# Nanobody variants against a peptidase A2 domain-containing protein

Target, a peptidase A2 domain-containing protein from Bacillota: MNLKLKYGLPFTTVVLTHKGKSLSFDNFLIDTGSASTIIAAEIAVELGLGPEPLDVIRKIRGVGGTEYVYEKHISKIQLGTKKLTQFKIQIGDMDYGFEIDGILGMDYLMKSKVVIDLENMILV

Starting nanobody binder, numbered sequentially along its chain: QLQLVESGGGLVQAGGSLRLSCTASGSTPSMGWFRQGPGKEREFVAYIDFIFSIIYYADSVKGRFTISRDNAKNTLYLQMNSLKSEDTAVYYCAAQDADVYGTIVWGKGTRVTVSS

Here is the predicted structure of the unmutated complex.
Amino acid sequence: MNLKLKYGLPFTTVVLTHKGKSLSFDNFLIDTGSASTIIAAEIAVELGLGPEPLDVIRKIRGVGGTEYVYEKHISKIQLGTKKLTQFKIQIGDMDYGFEIDGILGMDYLMKSKVVIDLENMILV
Amino acid sequence: QLQLVESGGGLVQAGGSLRLSCTASGSTPSMGWFRQGPGKEREFVAYIDFIFSIIYYADSVKGRFTISRDNAKNTLYLQMNSLKSEDTAVYYCAAQDADVYGTIVWGKGTRVTVSS
């Protein structure tokens, strides 16, 4: 799986599937500094993961300070051949000053057993 | 401690209108209205997500009820038009408490009675 450097940061392509709808997103940031995997609200709505009444809302600390996210379970999240099903994902505002579809955090990276190879700019 | 205060309930004739208000004591990421009719469980009415500005309505109230907010006052409104006898209930305001994970805060309720 290839990494692309954008703004000095490692980006990759992720395939998201929810209730039979699959879409590919190229602007996922690999972020070992985030405990959680987060997707942009716009992407979540496109996948049918929009917020619903009384969805769990969590206050998190992010790059821009304290933010609010929804927590929902996505049917499947894939990084190349590494897939997790019924994965708890956070949904938030992705206003970081550059184009970003989401953040792959430590929860996904550890559970999928990803190796980040910055020498070769690949994920194994 | 997030607190919610409802107002605006009362007696109204069928076909009439009523506006409910709910004021939150602090910031909340979302607010909504639920109701409990006589002998029934509490049911969803309308909800607004302040983060994404998404509004939801129960099917039974779509086209008759409008949820809105006053950004300056942490106040949620429910404009209820074309009221029916089945709208008779105690109306409760609800909000997420962002400081206590998974906690919903409820108001004490305001009674709406729709007479024929």

All structures and binding changes here are computational predictions, not measurements.

## Histidine in place of Tyr56, tyrosine in place of Gln96

How does this variant compare with the starting binder?

Prediction: It comes out behind, so the start remains the running best. Neither is placed reliably on the target, so contacts cannot explain the difference.

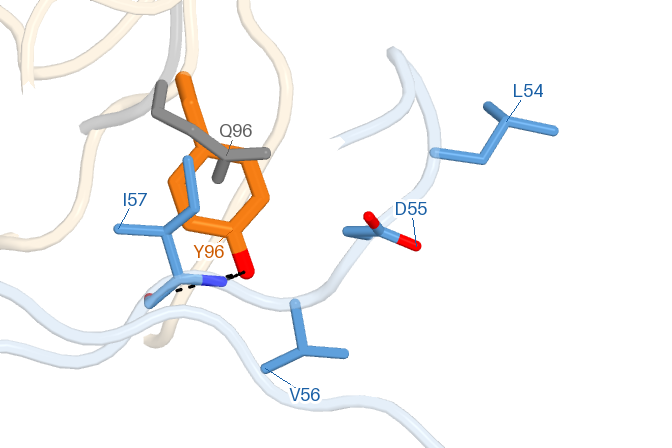
Tyrosine (orange) in place of binder Gln96 (gray), with target Leu54 to Ile57 (blue). In every panel, a dashed line is a polar contact in that particular model; the text counts only contacts that most of the models share.

## Glycine in place of Gln96

What follows from removing this binder side chain?

Prediction: Binding is predicted to weaken. Again, the modelled complex is too uncertain to show why.

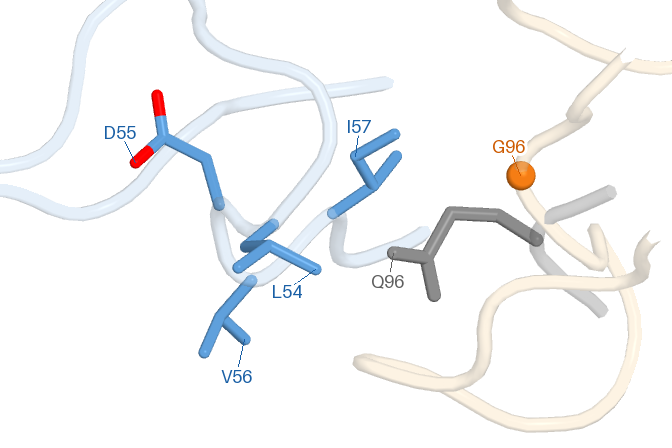
Glycine in place of Gln96, with target Leu54 to Ile57.

## Leucine in place of Phe52, aspartate in place of Ile104

How does the binder fare with a ring removed and a charge added?

Prediction: It falls behind the start, still without a dependable binding arrangement to interpret.

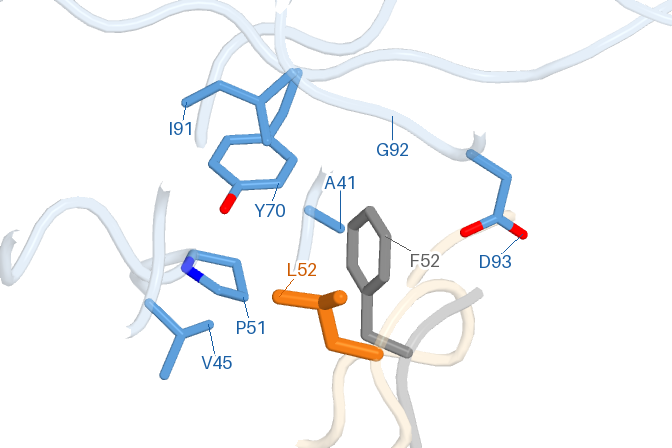
Leucine in place of Phe52, with target Pro51, Tyr70 and Asp93.

## Glutamate in place of Asp49, histidine in place of Ile104

What do a longer acid and a polar ring do for the binder?

Prediction: The variant comes out far ahead and becomes the running best, now with a credible placement. Binder Glu49 rests against target Ile57, while binder His104 contacts target Leu54 and hydrogen-bonds to its backbone. Either replacement, or both, could be responsible.

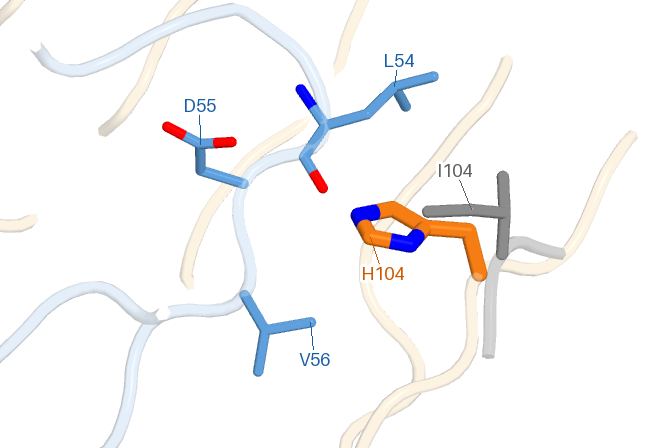
Histidine in place of Ile104, with target Leu54 to Val56 and the old binder overlaid on the new pose.

## Valine in place of Tyr47, lysine in place of Tyr101

What happens when both these binder tyrosines are exchanged?

Prediction: Binding is predicted to weaken sharply. Binder Val47 keeps target Pro53 but no longer reaches Leu54, and binder His104 loses its backbone hydrogen bond. Binder Tyr101 hydrogen-bonds to target Arg58, Glu71 and Lys88, whereas lysine finds no lasting partner. Lost packing and repulsion from Arg58 may both contribute.

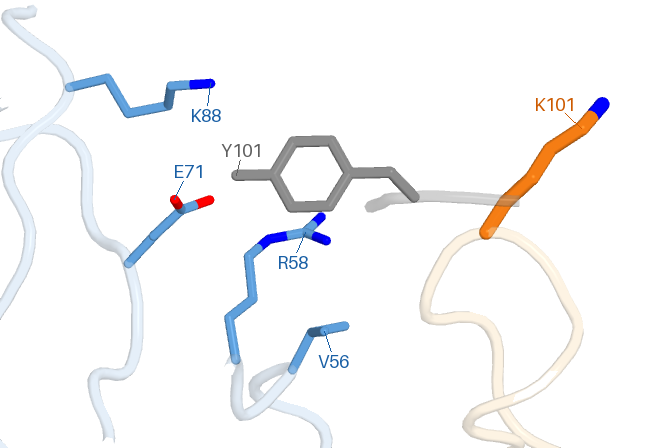
Lysine in place of Tyr101, with target Arg58, Glu71 and Lys88.

## Aspartate in place of Tyr101, lysine in place of Thr103

Do these opposite charges help or hinder the binder?

Prediction: The variant comes out ahead, and both replacements carry forward. Binder Asp101 trades tyrosine's hydrogen bonds and packing for a salt bridge to target Arg58. Binder position 103 has no stable contact before or after, so charge pairing is the likelier explanation, though it is not isolated.

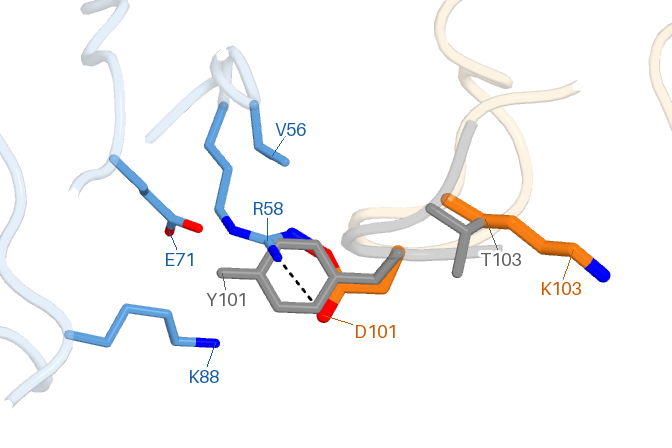
Aspartate in place of Tyr101 and lysine in place of Thr103, with target Arg58, Glu71 and Lys88.

## Tyrosine in place of Pro29

How does the binder respond to an aromatic side chain here?

Prediction: This replacement is predicted to strengthen binding and joins the running best. Proline touches target Ile57; tyrosine keeps that contact and also reaches target Tyr68, probably covering more nonpolar surface. Binder His104 additionally meets target Val56.

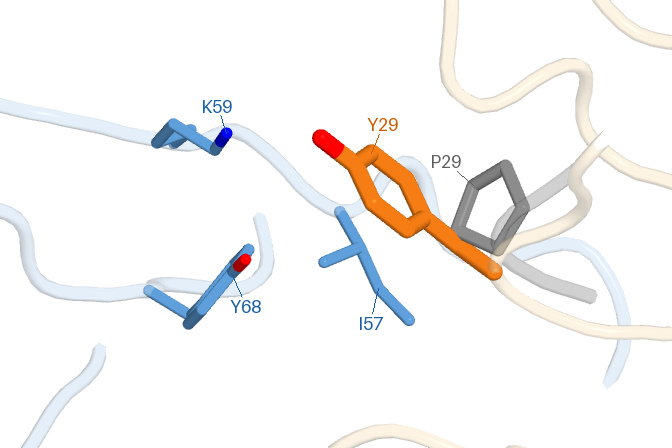
Tyrosine in place of Pro29, with target Ile57, Lys59 and Tyr68.

## Proline in place of Glu49, arginine in place of Tyr56

Where does this more positively charged binder rank?

Prediction: It lands far behind the running best. Binder Pro49 loses target Ile57. Binder Arg56 forms a salt bridge with target Glu52 but gives up tyrosine's packing along Pro51 to Pro53 and its hydrogen bond to the Pro51 backbone. Neighbouring contacts also rearrange, and the salt bridge apparently cannot offset the losses.

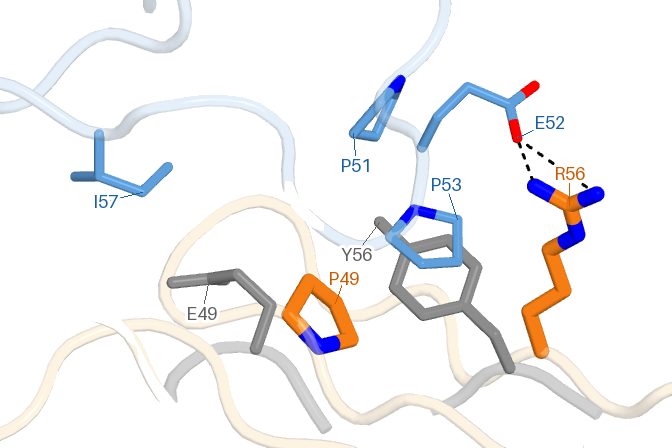
Proline in place of Glu49 and arginine in place of Tyr56, with target Pro51 to Pro53 and Ile57.

## Isoleucine in place of Phe52

What does a branched side chain do at this binder position?

Prediction: It weakens predicted binding. Phenylalanine lies against the target strand of Tyr68, Val69 and Tyr70, whereas isoleucine only grazes target Pro51. Binder Ile51 also loses target Ile57. The shorter, branched shape may fit poorly.

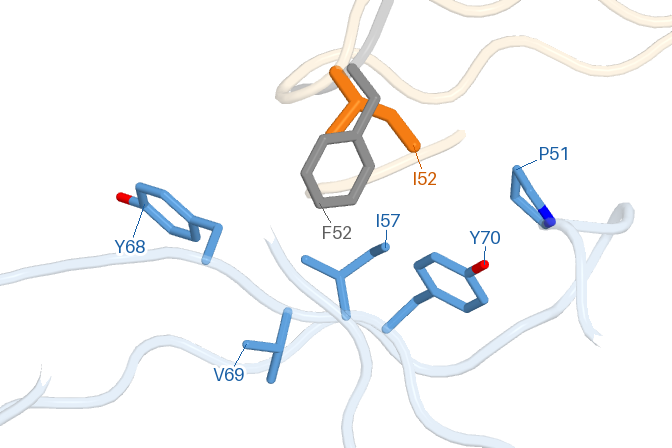
Isoleucine in place of Phe52, with target Pro51 and Tyr68 to Tyr70.

## Isoleucine in place of Gln96

What if this binder amide becomes a hydrocarbon?

Prediction: The variant comes out far behind. Glutamine contacts target Val56 and Ile57 and hydrogen-bonds to the Ile57 backbone. Isoleucine's side chain cannot make that bond and touches target Leu54 instead. Binder Ile51 and His104 also lose contacts, suggesting that glutamine helps seat the surrounding interface.

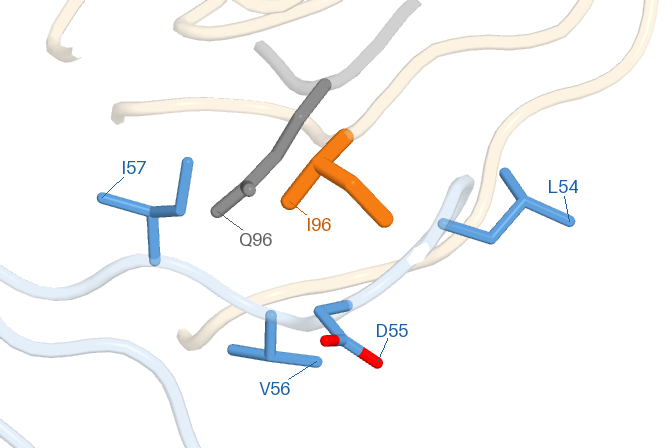
Isoleucine in place of Gln96, with target Leu54 to Ile57.

## Threonine in place of Tyr47, alanine in place of Gly102

What comes of shrinking one binder residue and enlarging another?

Prediction: Much weaker binding is expected. The binder shifts, with Thr47 meeting target Pro51 to Pro53 but missing Leu54, and binder Tyr56 losing its backbone hydrogen bond. Binder position 102 only skims the target in either form. Either replacement could drive the shift.

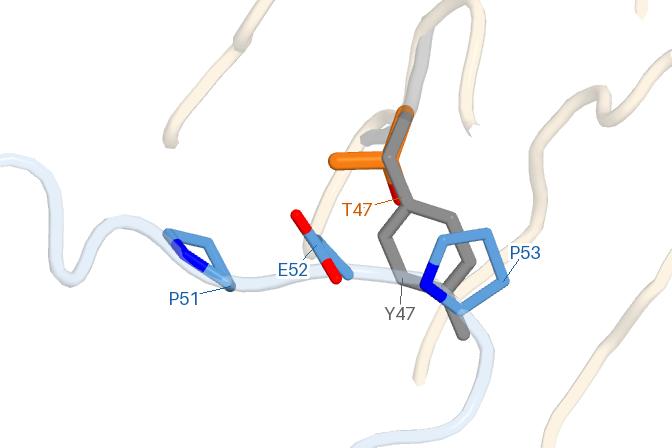
Threonine in place of Tyr47, with target Pro51 to Pro53 and the old binder overlaid on the new pose.

## Tyrosine in place of Phe52, arginine in place of Tyr56

How do these more polar binder residues perform?

Prediction: The variant trails by a wide margin. Binder Tyr52 merely brushes target Tyr68 and Asp93, while binder Arg56 keeps the hydrogen bond to target Pro51 but loses the packing around it. Both variants containing Arg56 fare badly, which suggests that the Tyr56 ring matters, although neither isolates it.

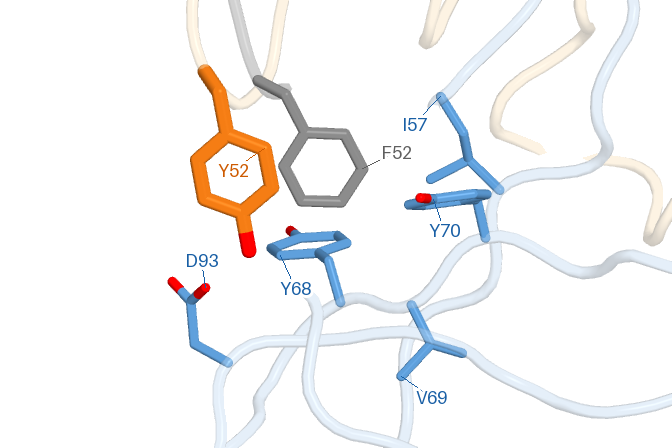
Tyrosine in place of Phe52, with target Tyr68 to Tyr70 and Asp93.

## Threonine in place of Ile55, phenylalanine in place of His104

What if one binder position gains polarity while another loses it?

Prediction: The variant is about level with the running best, which stays in place. Binder position 55 makes no persistent contact either way. Binder Phe104 retains histidine's packing against target Leu54 and Val56, without the hydrogen bond.

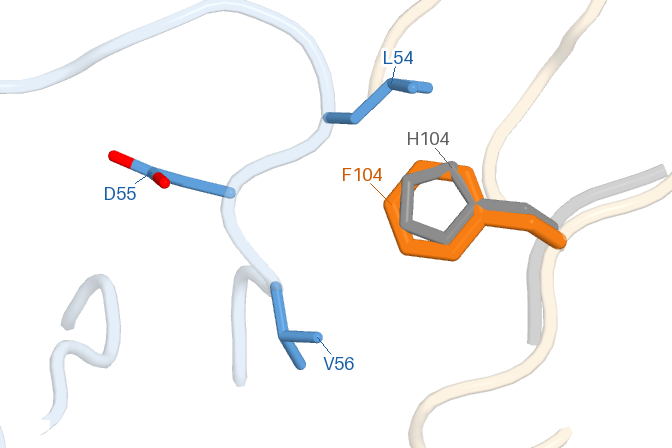
Phenylalanine in place of His104, with target Leu54 to Val56.

## Phenylalanine in place of His104

What does this binder replacement do alone?

Prediction: Computed binding is essentially unchanged, and histidine stays. The hydrogen bond to target Leu54 again disappears, as does the contact of binder Gln96 with target Val56. Ring packing may therefore matter more here than that bond.

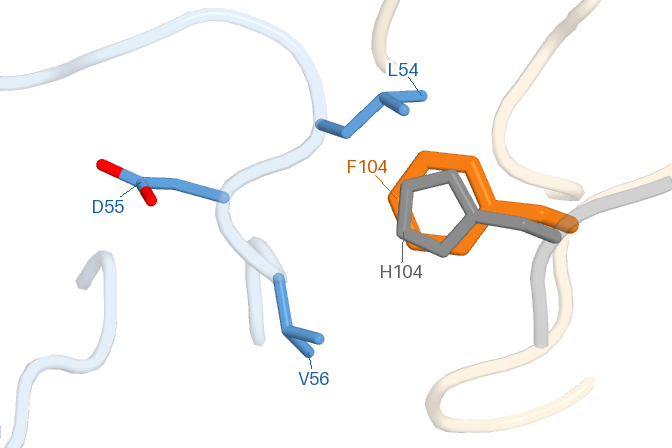
Phenylalanine in place of His104, with target Leu54, Asp55 and Val56.

## Methionine in place of Phe52

How does a flexible chain compare with this binder ring?

Prediction: They roughly tie, and phenylalanine is retained. Methionine makes only glancing contact with target Pro51 and Tyr70. The contacts do not explain why losing the strand packing is tolerated with methionine but not isoleucine.

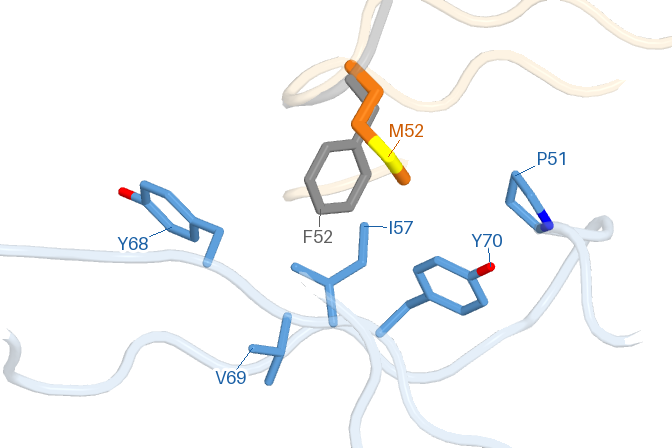
Methionine in place of Phe52, with target Pro51 and Tyr68 to Tyr70.

## Glutamate in place of Asp101

Does the length of this binder acid matter?

Prediction: Modelled binding hardly moves, and aspartate remains. Both acids form a salt bridge with target Arg58, so charge seems more important than exact reach.

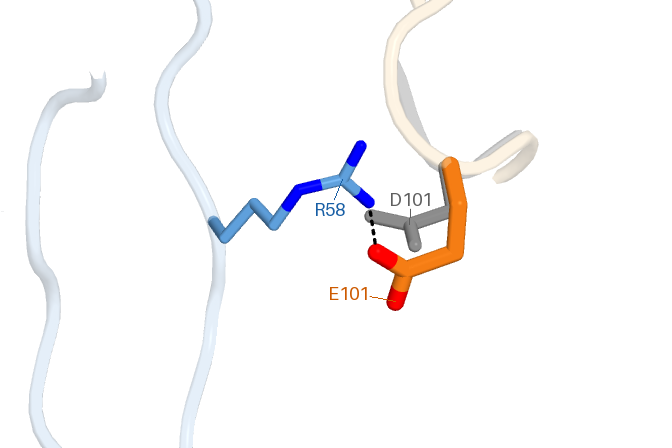
Glutamate in place of Asp101, with target Arg58.

## Tryptophan in place of Tyr47, tyrosine in place of His104

What do larger rings do at these binder positions?

Prediction: They are predicted to weaken binding greatly. Binder Trp47 still meets target Pro53 and Leu54. Binder Tyr104 adds a hydrogen bond to the target Asp55 backbone but loses Val56, and binder Trp106 loses target Leu54. Crowding around Leu54 is plausible, but neither replacement can be singled out.

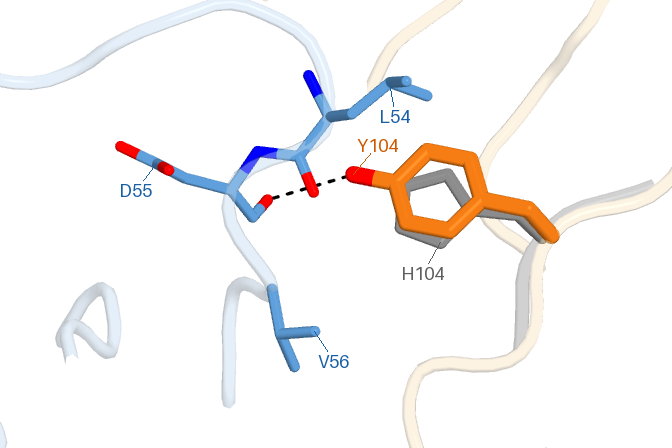
Tyrosine in place of His104, with target Leu54 to Val56.

## The overall best and what this target wants

The best design carries tyrosine in place of Pro29, glutamate in place of Asp49, aspartate in place of Tyr101, lysine in place of Thr103 and histidine in place of Ile104. It comes out far ahead of the start in the prediction, with moderate confidence in its interface.

Its sequence: QLQLVESGGGLVQAGGSLRLSCTASGSTYSMGWFRQGPGKEREFVAYIEFIFSIIYYADSVKGRFTISRDNAKNTLYLQMNSLKSEDTAVYYCAAQDADVDGKHVWGKGTRVTVSS

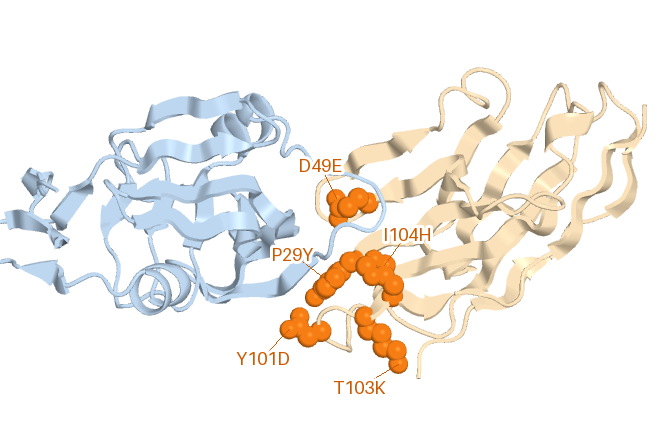
The final complex, with the target pale blue, the binder pale orange and side chains that differ from the start as orange spheres.

Along the target loop from Pro51 to Val56, the predictions favor binder rings: Tyr47, Tyr56, and histidine or phenylalanine at 104. Against the target strands bearing Ile57 and Tyr68 to Tyr70, they favor binder Tyr29, phenylalanine or methionine at 52, and Gln96 with its backbone hydrogen bond. Binder Glu49 also packs there, though its separate contribution is unknown. Target Arg58 pairs with either acid at binder position 101.

The predictions argue against isoleucine at binder position 52, and glycine or isoleucine at 96. Less certainly, because these replacements come only in pairs, they also disfavor smaller or larger residues at 47, proline at 49, arginine at 56 and lysine at 101.